Client: The target is the FlgN protein from Pseudobutyrivibrio: MASLMDELLLTMDGETEQYEKLISLNGEKKDSIIHKKLDVLEAITAQEQAIADSLLELEKRRVKLLGSIATVMGHDGEQISVSWMIDNLSNQPVEQQQLINARGRLKEAASNVQVLNNQVQALLRQALEMVDFDIQLIKSIKQAPQTSNYGRDANTTGSVLSRSGFDAKQ

The starting design is a 64-residue minibinder: MSNEQLELIVFELILKVDKLVKNGDFTEEKKEKALSQLAIVIKESQDEKLKKKAKDFKKAIKSL

Folding the sequences together gives this model.
């Protein structure tokens, strides 16, 4: 029991750490969307995927540990929860308090991630409305003094419209 | 895919194409890839506003 409890606490603290890594990326993610820093945004997305993969493995480990604890506690084959364990540890107050604290930290971190994800989603929707100017600039490329032939990828390479992306004066 | 993931795909693609066009690097191969990604968004999204934006961007790319 003590070894399984220690592994459970370590697993839950590992999950909290991964959520805290997601929280730490949020400011830079928002900045990269606002300032259209594509390379930064792509790097952050890759880091978030790696963190998500780690969280999946830790969640699987937590579920497996709870199954093993259930067996030791006479509930073999049952899927118990951390909350159930806390309710059934009243005779082990040190271990109960450790689990209350770990659950509290994990719940807070996960909740904070959800709030920040909602903010990024709202920001992204706003950013998508603002890129209408970028779409209009792209549409206007064929109206520059270049040939109308689409097979000329070099037309856009000639940089006439790139130089005139601001060519409201011509 | 979640709607957020699809929104991010479109946002990043608009930024990427804009950069490639400005640098003179928007090849026919990259154009075809961008159109394929937009087709996935249009097929999978249940957000009519995002679908409209993806369709508008698809039309803009085709005119290049």
């Amino acid at each position: 029991m003590a070894s399984l409890m220690d592994e459970l606490l370590l697993t839950m603290d590992g999950e909290t750490e991964q959520y805290e890594k997601l929280i730490s990326l949020n400011g830079e993610k928002k900045d990269s969307i606002i300032h259209k820093k594509l390379d930064v945004l792509e790097a952050i997305t890759a880091q978030e995927q790696a963190i998500a993969d780690s969280l999946l493995e830790l969640e699987k480990r937590r579920v497996k540990l709870l199954g093993s604890i259930a067996t030791v506690m006479g509930h073999d084959g049952e899927q118990i929860s951390v909350s159930w364990m806390i309710d059934n540890l009243s005779n082990q107050p040190v271990e109960q308090q450790q689990l209350i604290n770990a659950r509290g930290r994990l719940k807070e971190a996960a909740s904070n991630v959800q709030v920040l994800n909602n903010q990024v989603q709202a920001l992204l929707r706003q950013a998508l409305e603002m890129v209408d100017f970028d779409i209009q600039l792209i549409k206007s490329i064929k109206q520059a003094p270049q040939t109308s032939n689409y097979g000329r990828d070099a037309n856009t390479t000639g940089s006439v419209l790139s130089r005139s992306g601001f060519d409201a004066k011509q | 895919m979640s709607n957020e993931q699809l929104e991010l795909i479109v946002f990043e693609l608009i930024l990427k194409v804009d950069k490639l066009v400005k640098n003179g690097d928007f090849t026919e191969e990259k154009k075809e890839k961008a159109l394929s990604q937009l087709a996935i968004v249009i097929k999978e999204s249940q957000d009519e506003k995002l679908k409209k934006k993806a369709k508008d961007f698809k039309k803009a790319i085709k005119s290049l």

Where does it sit?

Consultant: Its first helix lies across a hydrophobic patch formed by target I33, L38, L41, L124, A127, L128 and V131, while its third reaches L128, I135 and I138. Charged target residues, including K29, E42, R125 and D134, line the rim. Every structure and outcome here comes from a model, so treat them as plausible but untested predictions.

Client: What happens with E to F at position 12, I to V at 14 and K to A at 16?

Consultant: Predicted binding is greatly reduced, and no reliable pose emerges. In the parent, the best design so far, I14 rests on target V131 and I135, and K16 pairs with target E42. Shortening both may cost that support, but the three mutations cannot be separated.

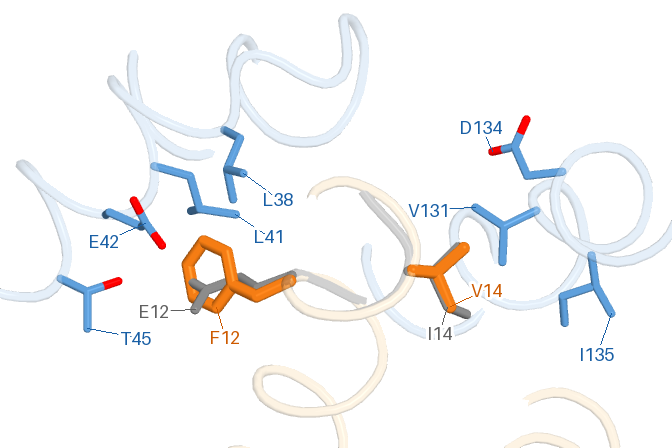
E to F at 12 and I to V at 14, overlaid on the parent's pose near target L38, L41 and V131, with old side chains gray, new ones orange and target residues blue. The close-ups each come from a single predicted structure, whose polar contacts are dashed; the discussion ignores those that don't recur across predictions.

Client: And E to H at position 7 with E to Q at 12?

Consultant: Predicted binding is improved, making this the parent. Q12 still touches target L38 and L41 without bringing a negative charge near E42, which plausibly helps. H7 keeps the contacts with target L124 and L128, and the pose shifts.

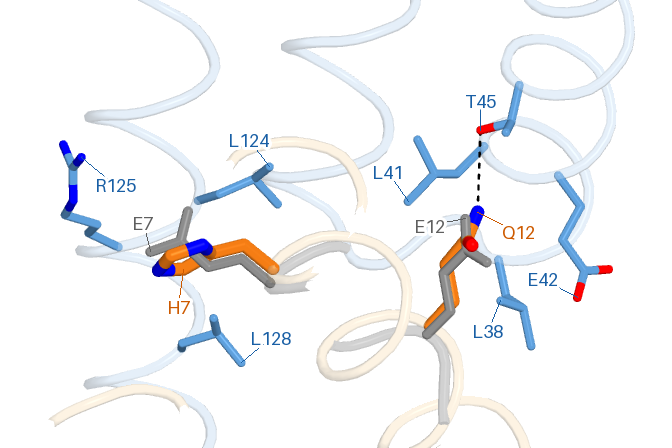
E to Q at 12 and E to H at 7, with target L38, E42, L124 and L128.

Client: What about N to M at position 3, L to K at 8 and D to E at 18?

Consultant: Predicted binding is essentially unchanged, so the parent stays. M3 gains contact with target Q121, K8 hydrogen-bonds to T45, and E18 reaches I138. However, K8 sits near target K29 and E18 near D134, so repulsion may offset the gains.

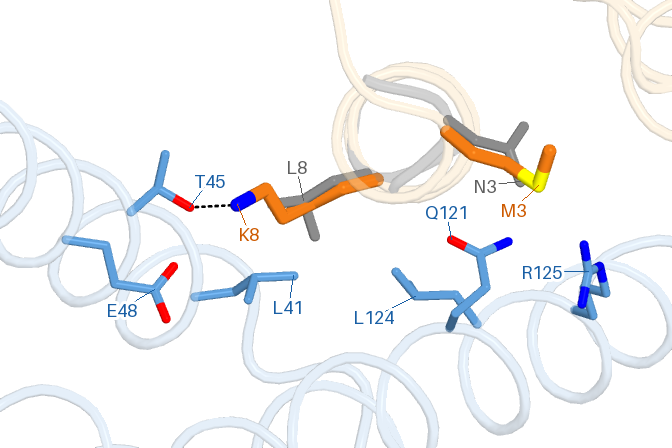
L to K at 8 and N to M at 3, with target L41, T45 and Q121.

Client: Q to I at position 12, with L to D at 20?

Consultant: This leaves predicted binding about level. I12 keeps target L41 but loses L38, so extra hydrophobicity brings no extra packing. Position 20 has no lasting target contact either way.

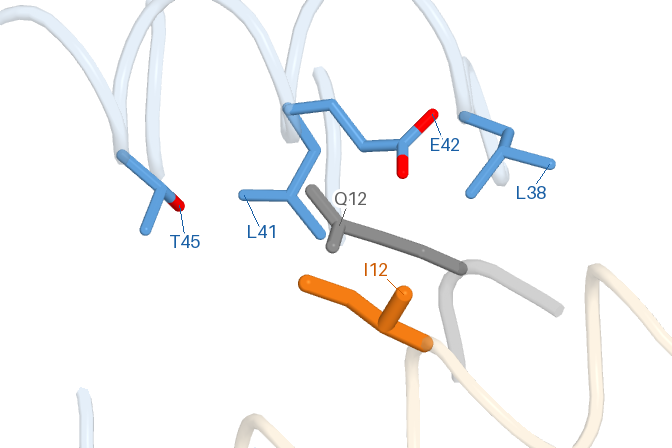
Q to I at 12, with target L38 and L41.

Client: How about F to L at position 11 and I to M at 14?

Consultant: Predicted binding is reduced. The smaller L11 gives up target L41 and L124, and M14 keeps V131 but loses I135. Thinner coverage of the hydrophobic patch is a likely cause.

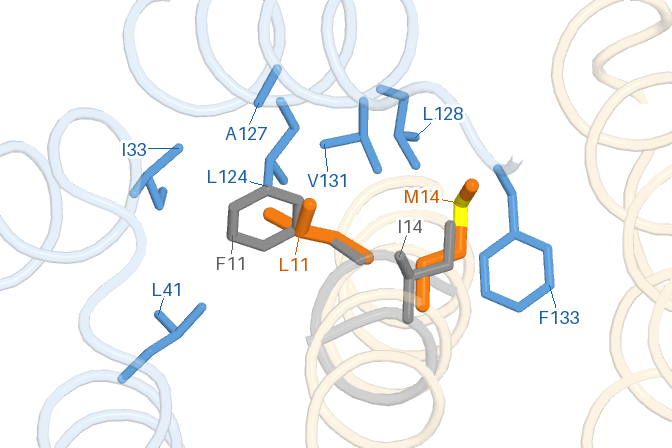
F to L at 11 and I to M at 14, with target L41, L124 and V131.

Client: Q to M at position 12 and D to I at 18?

Consultant: The pair improves predicted binding and becomes the parent. The long, flexible M12 spans target L38, L41 and E42. Where D18 only grazed target I138, I18 settles against it and D134, with no charge to repel that acid. Either could be responsible.

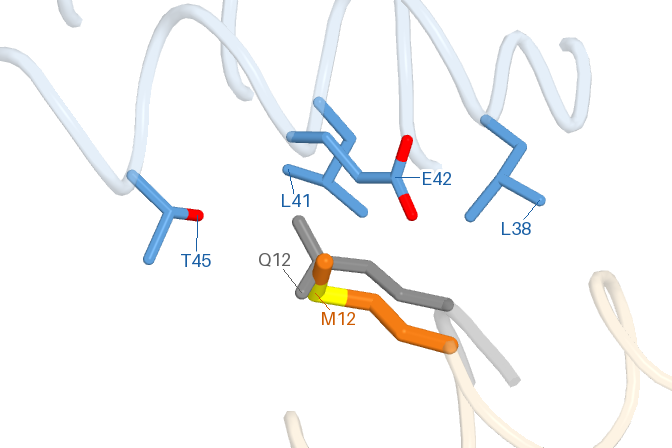
Q to M at 12, with target L38, L41 and E42.

Client: What of E to L at position 4, H to L at 7 and L to E at 8?

Consultant: Predicted binding is improved, and all three carry forward. L4 trades a salt bridge with target K29 for packing against N117, V120 and Q121, while L7 lies along Q121, L124 and R125. E8 leaves target L41 and L124 and takes over the K29 bridge, despite nearby E48. The binder thus seems to gain nonpolar contact while keeping the charge pair.

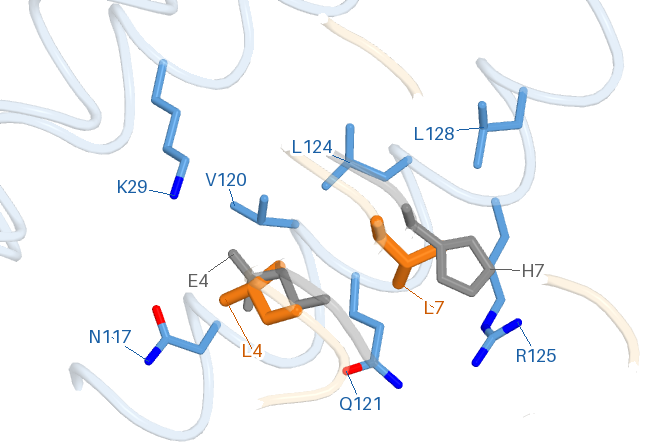
E to L at 4 and H to L at 7, with target K29, V120, Q121 and L124.

Client: F to L at position 11, now with K to Q at 53?

Consultant: There is no clear change in predicted binding, so the parent stands. L11 loses target L41 but retains L124 and adds V131. Q53 forfeits salt bridges to target E129 and D132, though binder V10 and F57 move onto L128 and may compensate. Leucine can apparently serve at 11, which casts suspicion on the earlier M14, albeit in another parent.

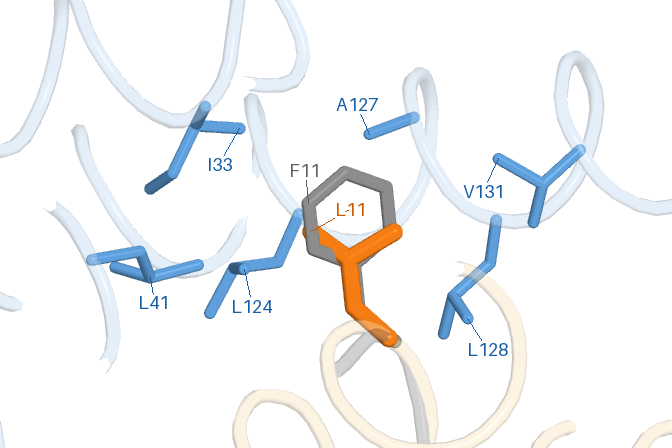
F to L at 11, with target I33, L41, L124 and V131.

Client: I to Q at position 14, K to H at 16 and F to W at 57?

Consultant: Here predicted binding is reduced. Q14 exchanges packing on target V131 and I135 for a hydrogen bond to D134, H16 lacks the E42 salt bridge, and W57 moves from I135 to D134 and I138. Uncovering I135 may be part of the cost.

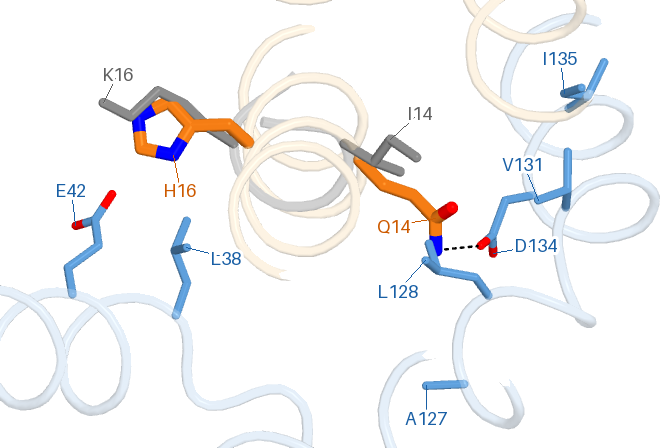
I to Q at 14 and K to H at 16, with target E42, V131, D134 and I135.

Client: N to E at position 3 and I to L at 9?

Consultant: Predicted binding holds steady. Position 3 only brushes target Q121 and R125 before and after, and position 9 stays off the interface.

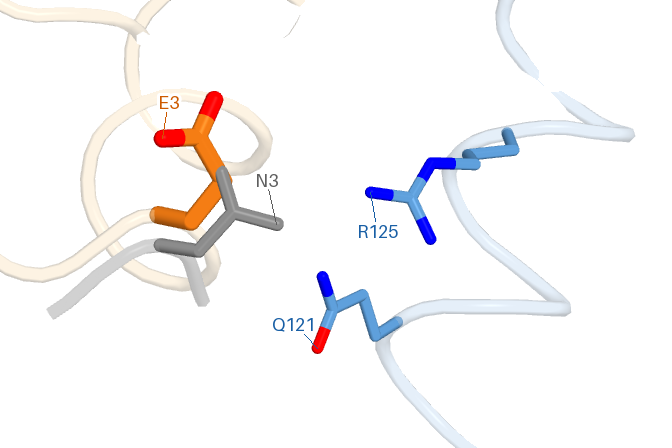
N to E at 3, with target Q121 and R125.

Client: E to K at position 8, plus D to Q at 47?

Consultant: Predicted binding is sharply reduced, with no dependable pose. The mutations remove the acids that pair with target K29 and R125. K8 was tolerated in an earlier round, when binder E4 and D47 were both present, so lysine alone may not explain this.

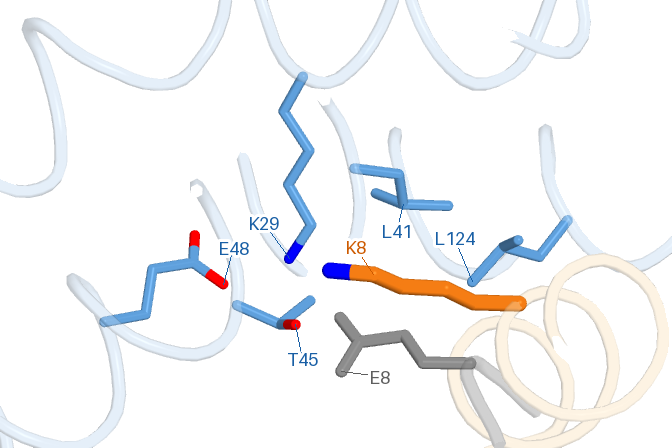
E to K at 8, overlaid on the parent's pose beside target K29 and E48.

Client: L to N at position 4 and K to I at 53?

Consultant: The result is reduced predicted binding. N4 hydrogen-bonds to target Q121 and the N117 backbone but leaves V120. I53 still touches target L128 but loses the hydrogen bond to its backbone and both salt bridges. Since Q53 shed those bridges without evident harm, N4 is a suspect, though unproven.

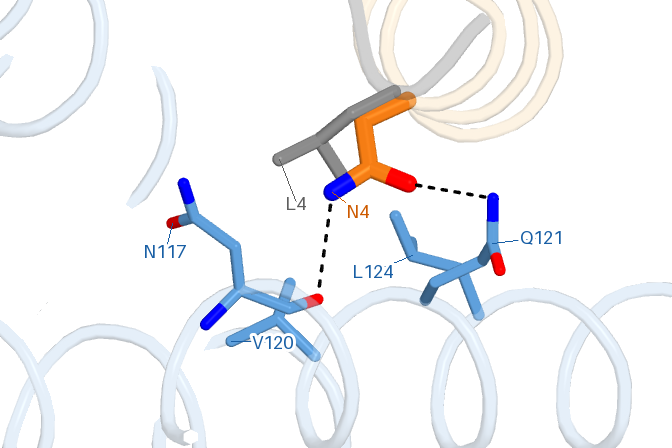
L to N at 4, with target N117, V120 and Q121.

Client: L to E at position 7, with K to Q at 53?

Consultant: Predicted binding stays about the same. E7 still lies against target L124, and adds a hydrogen bond to Q121 and a salt bridge to R125. Q53 again loses its bridges, but binder K49 picks up target E129, perhaps balancing the loss.

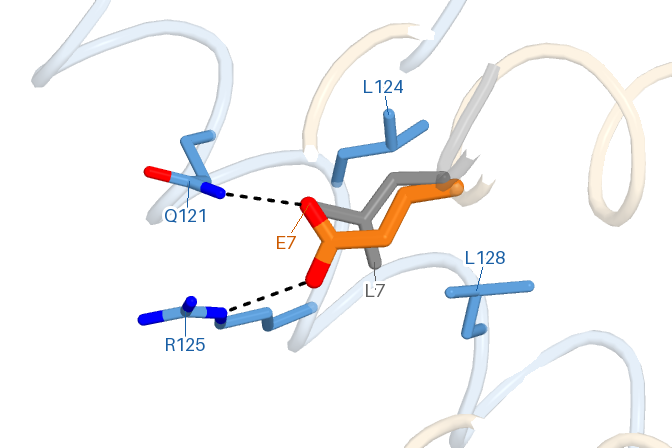
L to E at 7, with target Q121, L124 and R125.

Client: E to Q at position 8 and L to K at 50?

Consultant: This round greatly reduces predicted binding. Q8 replaces the salt bridge with hydrogen bonds to target K29, T45 and E48, and K50 loses a faint contact with L128. The pose shifts, taking binder I14 off target V131 and I135, and I18 off I138. Which mutation drives that is unclear.

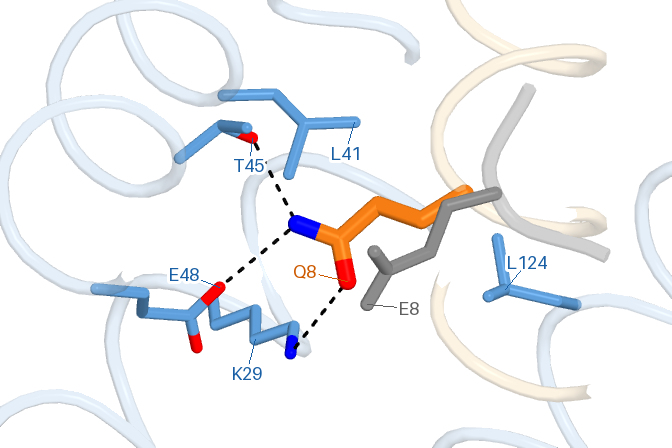
E to Q at 8, with target K29, T45 and E48.

Client: L to V at position 4, E to M at 8 and I to P at 14?

Consultant: Predicted binding is reduced. V4 reaches only target Q121, and M8 swaps the K29 bridge for contact with L41 and L124. P14 hardly meets target V131, and proline may also distort the helix.

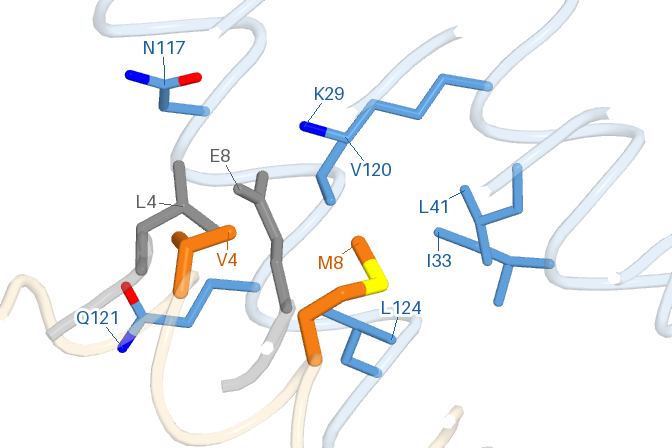
E to M at 8 and L to V at 4, with target K29, L41, Q121 and L124.

Client: E to H at position 8, F to M at 11 and L to M at 15?

Consultant: A large reduction in predicted binding follows. H8 offers target K29 a hydrogen bond in place of a salt bridge, and M11 loses I33 and L41. M15 adds L41 to its contacts with K36 and L38, apparently without making up the difference.

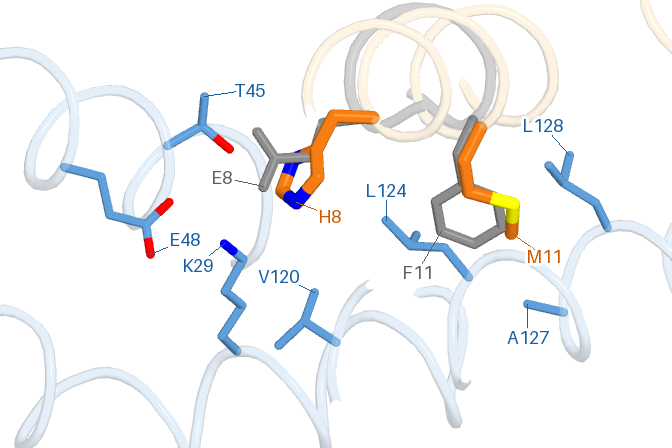
F to M at 11 and E to H at 8, with target K29, L124 and L128.

Client: L to K at position 15 and L to Y at 50?

Consultant: Predicted binding is reduced. K15 bridges to target D134 but brings a positive charge near K36, which leucine simply rested against. Y50 gains packing and hydrogen bonds around target R125, L128 and E129. Meanwhile binder M12 leaves target L38 and T45, and I14 leaves I135, which may outweigh the gains.

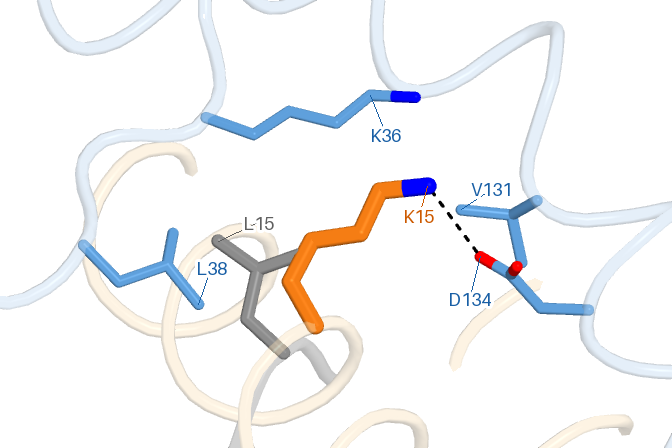
L to K at 15, with target K36, L38 and D134.

Client: Which design is best overall?

Consultant: The parent carrying L4, L7, E8, M12 and I18, whose predicted binding is greatly improved over the start: MSNLQLLEIVFMLILKVIKLVKNGDFTEEKKEKALSQLAIVIKESQDEKLKKKAKDFKKAIKSL

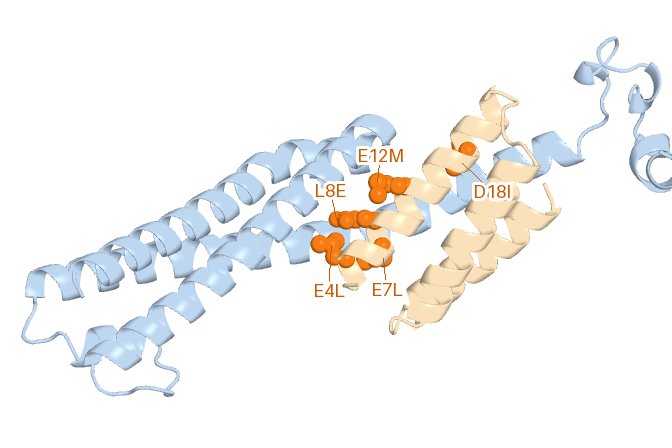
The final complex, with the target pale blue, the binder pale orange and side chains that differ from the start as orange spheres.

Client: So what does this target want?

Consultant: The predictions favor a nonpolar face along the binder's first helix: L4 by target V120, F11 or possibly leucine in the central patch, M12 and L15 by L38, I14 on V131 and I135, and I18 on I138. Position 7 accepts leucine or glutamate. At the rim they favor an acid for target K29, here E8, and keeping D47 by R125 and K16 by E42, while K53 seems more negotiable.

They disfavor leaving K29 without an acidic partner, placing like charges beside E42 or K36, and trading nonpolar packing for hydrogen bonds. Every variant replacing I14 has reduced predicted binding too. Because the mutations always come in groups, these preferences remain inferences.